Mutating a nanobody against a glucose-specific IIA component

The target was the glucose-specific IIA component of the PTS system from Bacillales.

Target sequence: MLKKLFGKAKKEPVQMPAADGKDILTAYANGEVVSLSEVPDPTFSEKMMGDGIAIKPDEGAIYAPVHAEVIQMSDSMKHAVGLKTVNGVEILIHIGLETVAMKGEGFKQLVKEGENVAKGEKLIEFDLDLVNEKAESTITPLVITNADDSVSSMEKHEGQQGVSGETVILEITAK

Starting nanobody: EVQLVESGGGVVQPGGSLRLSCVASRIDLRLTFVAWYRQTPGNQRDWLATIDLSGYARYADSVKGRFTVSRDNAKNTVYLQMNSLRPEDTALYYCRDLVLEYWGQGTLVTVSS

The predicted pose of the binder on its target:
């Protein structure tokens, strides 16, 4: 049954898991899961923003890789989303490269800053063809921005086709 | 219009210290990542350090232990504290917003006897 918001159903509250020190991240996009070193931008490939992984997306949608709070989702940064797990692990997903120059064109934010999201929940829709046309690349890195302070180990599962909400791509043990 | 303005550069002797400032207008630095870079003539800009939304910092090996990045959110400012300066630290220093991809104009640091 539709909620009160015209054109958009109101989201029910998400039940958050217990903080058990383990964050198992699934693919945040459908596409090929690759090493962060394959991102043709030193900001990501040289880990200037943190260690992580990347996906070459097949479809124009970003999904939550884990139950998390949305800590960054601003109108000026529609090409990116920041998440924080119950274990304090902070995640940035950056859609494409040089996509800031698109000034939000082709991006639709589906959640708001401060919301809790469930693993597999769609966060952003984007026009993949438009990104491919106007940006440097569609490759979409995910970085753990506080890994040095909050992560004791990270296991990466690269070199596979990712199915959003299903394929495990990162296994993180929090400090 | 979004602007990042570096200041605090100057001439310092080897072993000295300097603190650079990066002041932002029309963006909230609490919502973004700020990085420091430096550039010598004829070379690419080298990444030095990044500070994230929550104040967590990362450093290039070349400056780890000598440079410290910090933020003062009340002043919308990010700082680079540079200690134990060496002649090879002579460069033009830039701050950059990594998510919005804006650069400052740079501030010159000269380390010489």
């Amino acid at each position: 049954m539709l909620k009160k918001l015209f054109g958009k159903a109101k989201k029910e509250p998400v039940q958050m898991p217990a903080a058990d020190g383990k964050d198992i991240l699934t693919a945040y996009a459908n596409g090929e899961v690759v090493s962060l070193s394959e991102v043709p931008d030193p900001t990501f490939s040289e880990k200037m923003m943190g260690d992580g992984i990347a996906i070459k997306p097949d479809e124009g949608a970003i999904y939550a890789p884990v139950h998390a709070e949305v800590i960054q989702m601003s109108d000026s940064m529609k090409h990116a989303v920041g998440l924080k797990t119950v274990n304090g692990v902070e995640i940035l997903i950056h859609i494409g490269l040089e996509t800031v120059a698109m000034k939000g064109e082709g991006f639709k934010q589906l959640v708001k800053e401060g919301e809790n999201v469930a693993k597999g929940e769609k966060l952003i829709e984007f026009d993949l063809d438009l990104v491919n046309e106007k940006a440097e690349s569609t490759i979409t890195p995910l970085v753990i921005t506080n890994a040095d302070d909050s992560v004791s180990s990270m296991e990466k599962h690269e070199g596979q086709q990712g199915v959003s909400g299903e394929t495990v791509i990162l296994e993180i043990t929090a400090k | 219009e979004v602007q990042l303005v570096e200041s605090g550069g100057g001439v310092v002797q080897p072993g000295g210290s300097l603190r650079l400032s990066c002041v932002a207008s029309r963006i909230d630095l609490r919502l973004t990542f700020v990085a420091w870079y430096r550039q010598t003539p004829g070379n690419q800009r080298d990444w030095l350090a990044t500070i994230d939304l929550s104040g967590y910092a990362r450093y290039a090996d070349s400056v780890k232990g000598r440079f410290t990045v910090s933020r003062d959110n009340a002043k919308n400012t990010v700082y680079l504290q540079m200690n134990s300066l060496r002649p090879e630290d002579t460069a033009l220093y830039y701050c950059r917003d990594l998510v919005l991809e804006y650069w400052g104009q740079g501030t010159l640091v000269t380390v010489s006897s």

All structures and binding effects described here came from computation, and none was measured.

The first variant changed the starting nanobody, the initial reference, by V99I in CDR3 (numbering is sequential along each chain). Val99 rested against the target's Met77 and hydrogen-bonded through its backbone to His79. The variant was a far better predicted binder and became the reference. Ile99 kept the same partners, so the contacts did not explain the gain, though its extra carbon may have filled the space more snugly.

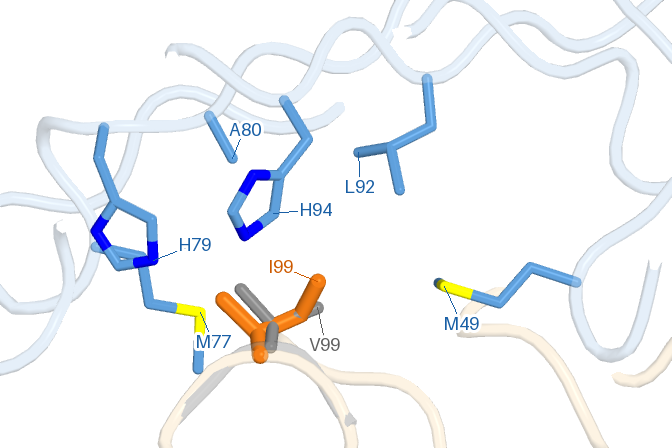
V99I is shown near target Met77, His79, Ala80 and Leu92, with the old side chain gray, the new one orange and target residues blue. Throughout, dashed lines are the polar contacts of just the one model drawn; the text follows the consensus of the predictions, so the two can differ.

In CDR1, F33V replaced a ring that lay against target Met49, Leu92 and Thr145. This gave a better predicted binder, and the mutation was kept. Val33 touched only Met49, while the nanobody's Ile27 reached target Met77. The loop may have settled differently, but the contacts offered no clear cause.

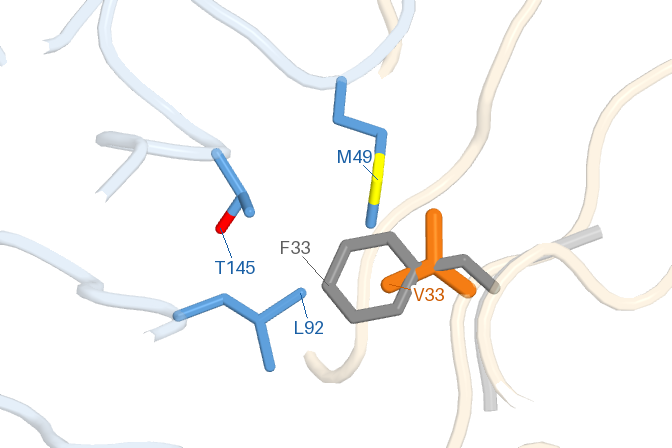
F33V is shown with target Met49, Leu92 and Thr145.

The next variant combined D52E and S54D in CDR2 with L100F in CDR3. Asp52 touched and hydrogen-bonded to target Thr145, close to the like charge of target Glu90. Ser54 hydrogen-bonded to that glutamate, and Leu100 touched target Met77. The result was a far poorer predicted binder and was discarded. It could not be placed reliably on the target. Added negative charge near Glu90 was a plausible cause, but no single mutation could be blamed.

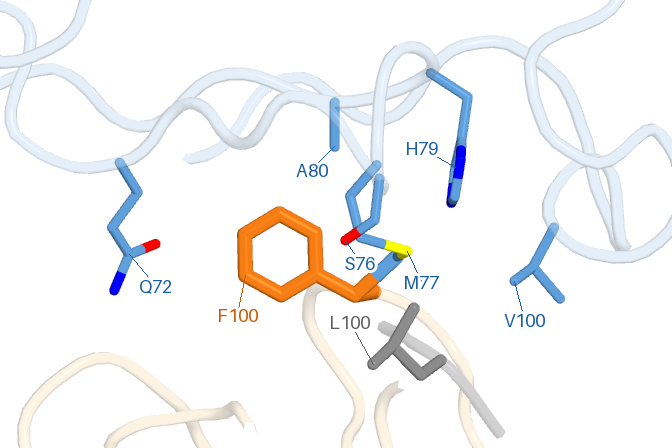
L100F is shown with target Ser76, Met77, His79 and Val100.

D52L alone removed the aspartate beside target Glu90 and Thr145. This variant was a far poorer predicted binder than the reference. Leu52 touched target Met49 and Thr145 without the hydrogen bond. The nanobody's Ile27 and Thr32 lost target Met77, although Leu100 gained target Val100. Relieving the repulsion apparently could not make up for placing a greasy side chain in a polar spot.

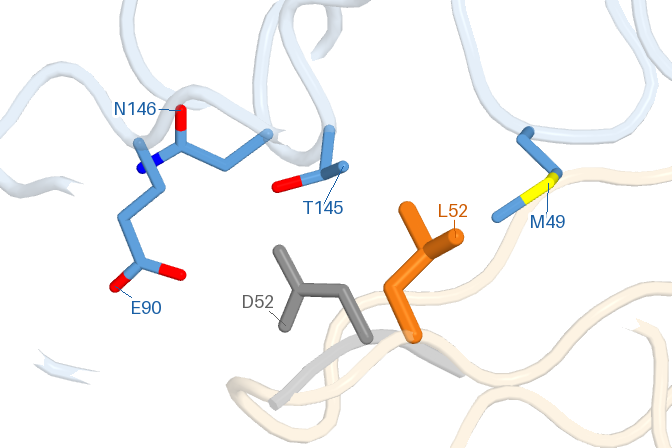
D52L is shown with target Met49, Glu90 and Thr145.

D28E, D52S and A57G came together. Asp28 in CDR1 had no lasting target contact, Asp52 still sat by Glu90 and Thr145, and Ala57 in CDR2 grazed target Asp148 and Asp149. A better predicted binder resulted, and all three mutations joined the reference. Glu28 and Gly57 remained as uninvolved as their predecessors. Ser52 still touched Thr145 and now hydrogen-bonded to Glu90, as did the backbones of nanobody Leu53 and Ser54. The nanobody's Arg30 also gained a salt bridge to target Glu113. Trading a repelling charge for a small hydroxyl probably helped CDR2 approach Glu90, though D52S was not tested alone.

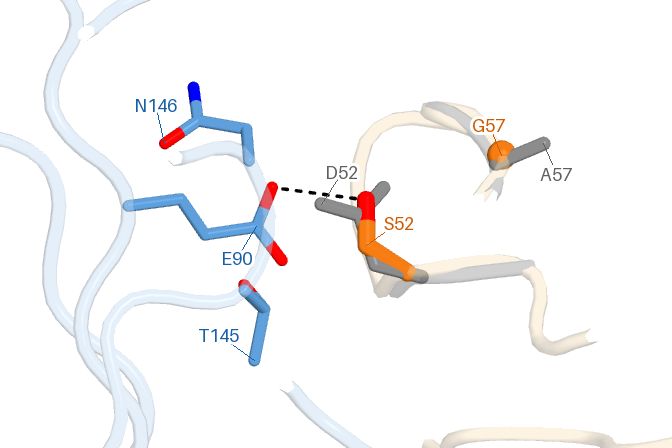
D52S and A57G are shown with target Glu90, Thr145 and Asn146.

S54L replaced a serine that bonded to target Glu90 through both side chain and backbone. Predicted binding was about the same, so the reference stood. Leu54 kept the backbone bond and lay against target Ile71, Lys84 and Glu90, which may have offset the lost hydroxyl.

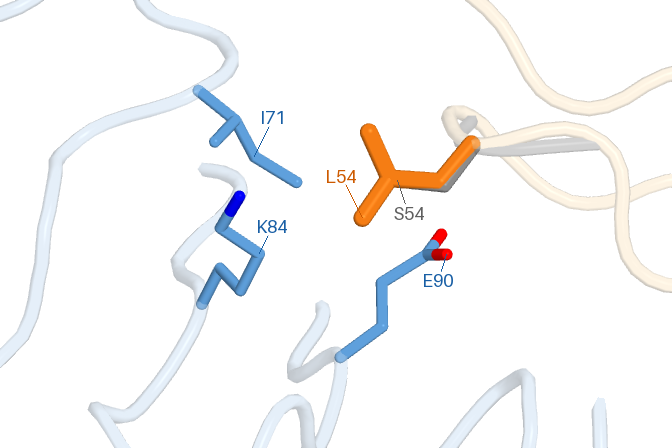
S54L is shown with target Ile71, Lys84 and Glu90.

Another variant carried V33T, S52R and G57N. On the target, Val33 touched Met49, Ser52 engaged Glu90 and Thr145, and Gly57 skimmed Asp148 and Asp149. The combination made a far poorer predicted binder and was dropped. Thr33 kept Met49, and Asn57 grazed Asp149. Arg52 bonded to the backbone of Thr145, but the bonds from nanobody positions 52 and 53 to Glu90 disappeared. The long arginine may have crowded CDR2, although its effect could not be separated from the others.

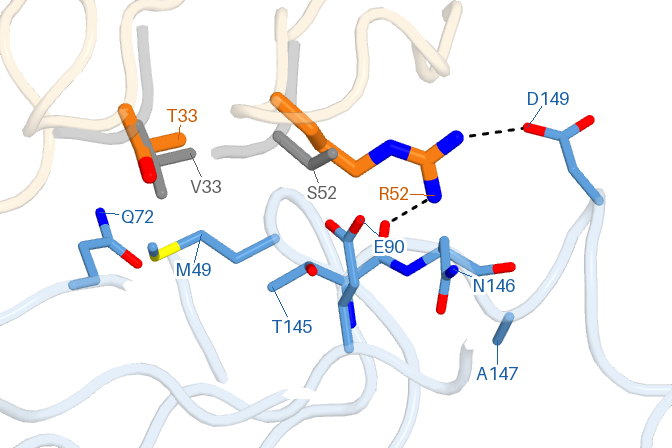
S52R and V33T are shown with target Met49, Glu90 and Thr145.

L100M altered a CDR3 leucine resting on target Met77 and Val100. The variant was neither a better nor a poorer predicted binder, and leucine stayed. Met100 held both contacts and added target Ser76, suggesting that either flexible hydrophobic side chain could cover this patch.

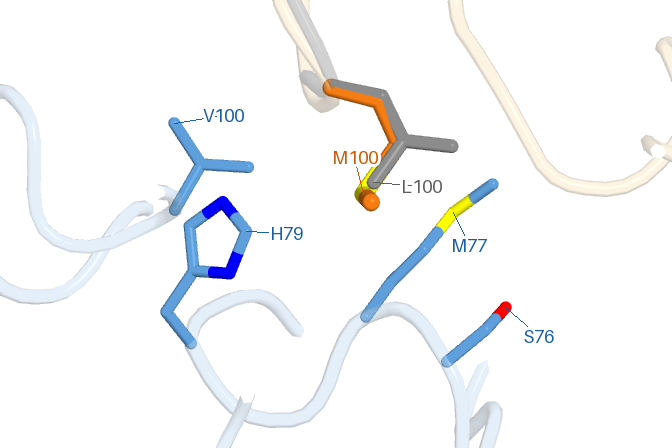
L100M is shown with target Ser76, Met77 and Val100.

S52L exchanged the serine that bonded to target Glu90 and touched Thr145. It yielded a far poorer predicted binder and was not kept. Leu52 met target Met49 and Thr145 but had no bond to Glu90. The nanobody's Leu31, Tyr37 and Leu53 also lost their packing against target Gln72, Met48 and Ile71, respectively. As with D52L, a bulky nonpolar group here seemed to disturb the fit well beyond its own site.

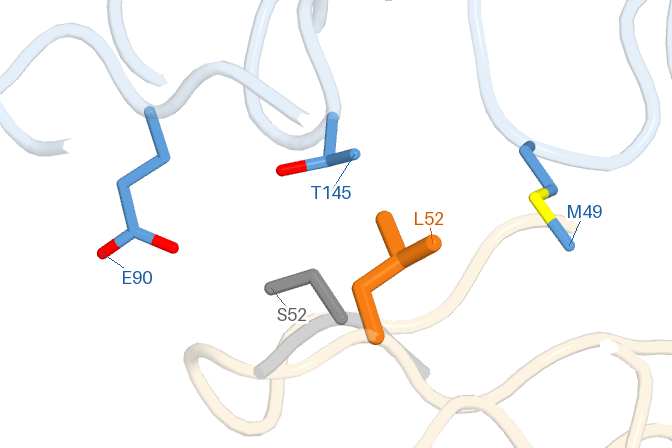
S52L is shown with target Met49, Glu90 and Thr145.

Y56S removed a CDR2 ring that leaned on target Asn146 and Asp149. This was a comparable predicted binder, leaving the reference unchanged. Ser56 still touched Asn146 and hydrogen-bonded to Asp149, so a polar contact may have stood in for the ring's packing.

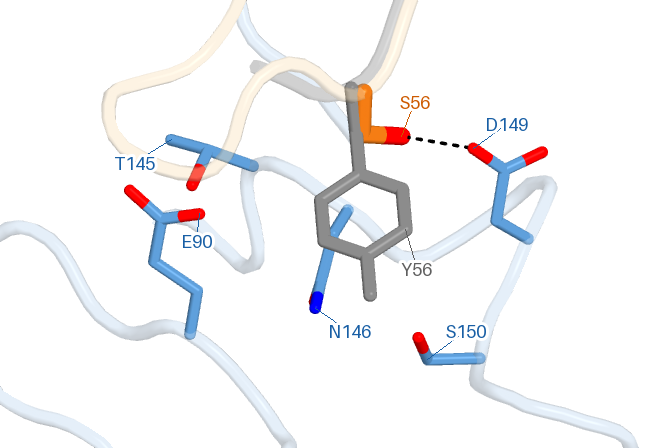
Y56S is shown with target Asn146 and Asp149.

S54T added a methyl group to the serine whose hydroxyl and backbone bonded to target Glu90. Predicted binding hardly moved, and serine was retained. Thr54 touched Glu90 and kept the side-chain bond, while the backbone bonds from nanobody positions 53 and 54 were lost. The added packing may have compensated.

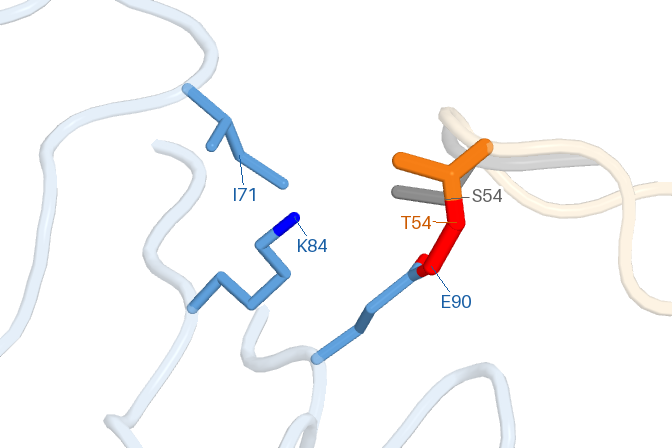
S54T is shown with target Ile71, Lys84 and Glu90.

V33Y put a ring back where valine touched only target Met49. The variant was about as good a predicted binder as the reference, which stayed in place. Tyr33 reached target Met49, Leu92 and Thr145, but the nanobody's Ser52 and Leu53 lost their bonds to target Glu90, and Leu31 lost its bond to target Gln72. Wider packing and lost hydrogen bonds may have cancelled out.

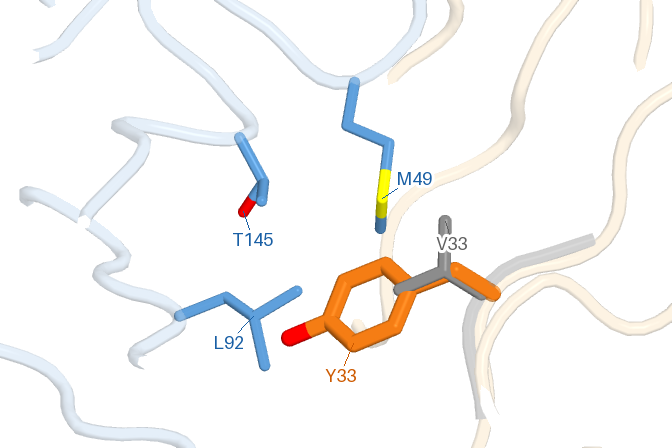
V33Y is shown with target Met49, Leu92 and Thr145.

T50N and S52P in CDR2 were combined with L98V in CDR3. On the target, Thr50 bonded to the backbone of Met48, Ser52 engaged Glu90 and Thr145, and Leu98 touched Thr43 and Met49. This far poorer predicted binder was set aside. Asn50 only brushed Met48 and Met49, Pro52 lacked the Glu90 bond, and Val98 no longer reached Thr43. New hydrogen bonds elsewhere evidently did not compensate, and any of the three mutations could have contributed.

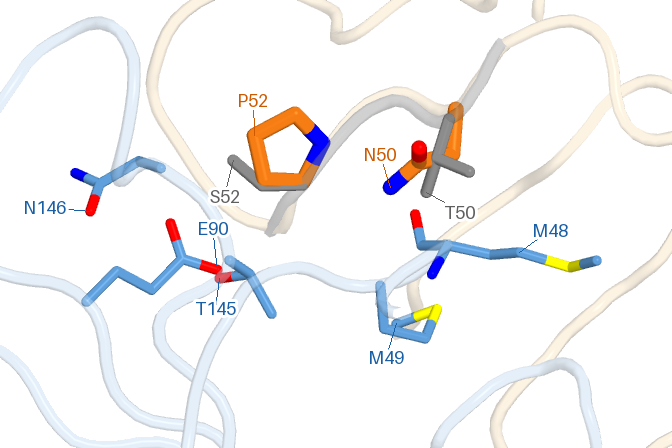
S52P and T50N are shown with target Met48, Met49, Glu90 and Thr145.

S54R placed a positive charge where serine bonded to target Glu90. The outcome was an equivalent predicted binder, and the reference held. Arg54 kept the backbone bond, touched target Ile71 and formed a salt bridge with target Glu69, but it also approached the target's positive Lys84. Attraction and repulsion probably balanced.

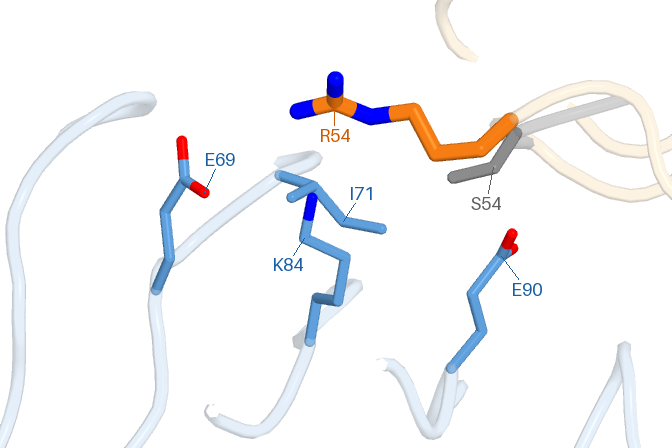
S54R is shown with target Glu69, Ile71, Lys84 and Glu90.

L31T in CDR1 accompanied L53R and Y56T in CDR2. Both leucines lay against target Gln72, Leu53 also engaged target Ile71 and Glu90, and Tyr56 touched target Asn146 and Asp149. The variant was a poorer predicted binder and was not adopted. Thr31 kept only a backbone bond to Gln72, Arg53 touched only Ile71, and several CDR2 bonds to Glu90 vanished. Thr56 kept its partners and added a bond to Asp149. Losing the leucines' hydrophobic cover may have loosened CDR2, though neither mutation was isolated.

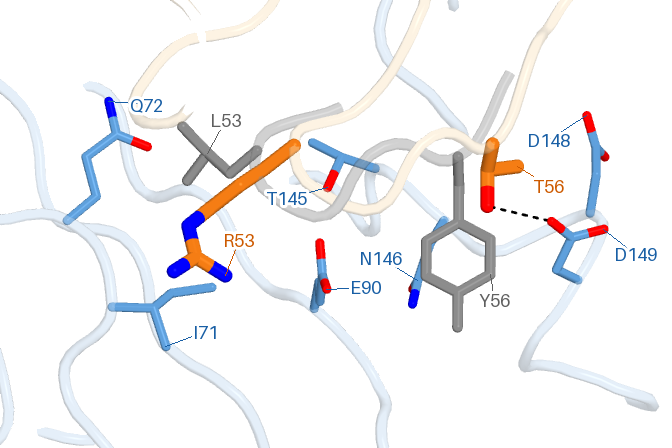
Y56T and L53R are shown with target Ile71, Gln72, Asn146 and Asp149.

R58E reversed a charge in CDR2. Arg58 formed a salt bridge with target Asp148, bonded to the backbone of target Lys47, and lay against Lys47 and Gly50. A poorer predicted binder emerged, so arginine stayed. Glu58 bonded to the backbones of target Ala147 and Asp148 but sat near the latter's negative charge. Turning attraction into repulsion was the likely cost.

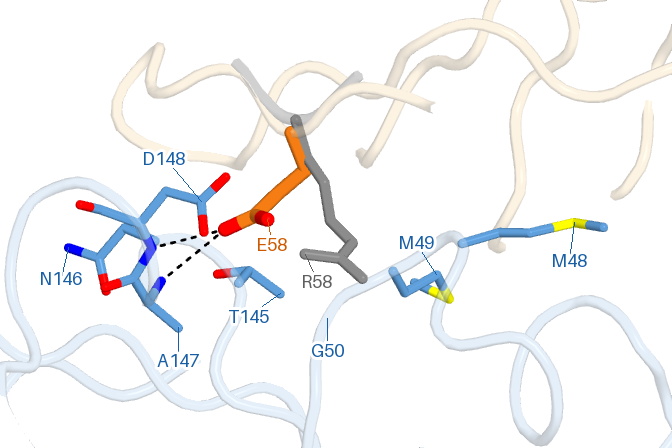
R58E is shown with target Gly50, Ala147 and Asp148.

The best design overall carried D28E, F33V, D52S, A57G and V99I. It was a far better predicted binder than the starting nanobody, with a confidently modelled interface.

Final nanobody: EVQLVESGGGVVQPGGSLRLSCVASRIELRLTVVAWYRQTPGNQRDWLATISLSGYGRYADSVKGRFTVSRDNAKNTVYLQMNSLRPEDTALYYCRDLILEYWGQGTLVTVSS

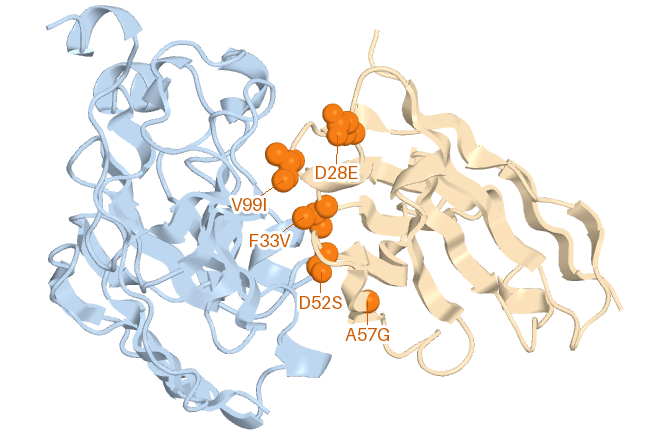
The final complex is shown with the target pale blue, the nanobody pale orange and the side chains that differ from the start as orange spheres.

For this target, the predictions favored hydrophobic side chains in CDR3. The clearest gain came from isoleucine at 99, which in the final design lay against target Met77, His79, Ala80 and Leu92. Leucine or methionine served at 100. The nanobody's Val33 and Leu98 covered target Met49, while framework Tyr37 and Trp47 covered target Met48, whose backbone bonded to Thr50.

In CDR2, the predictions favored a small, polar, uncharged residue at 52 beside target Glu90, and arginine at 58 opposite target Asp148. Nanobody positions 33, 54 and 56 accepted quite different side chains, but extra contacts there brought no predicted gain. The clearest things to avoid were leucine at 52 and glutamate at 58. With less certainty, because the mutations came in groups, the predictions also disfavored arginine or proline at 52, added acid near target Glu90, and replacing Leu31, Thr50, Leu53 or Leu98.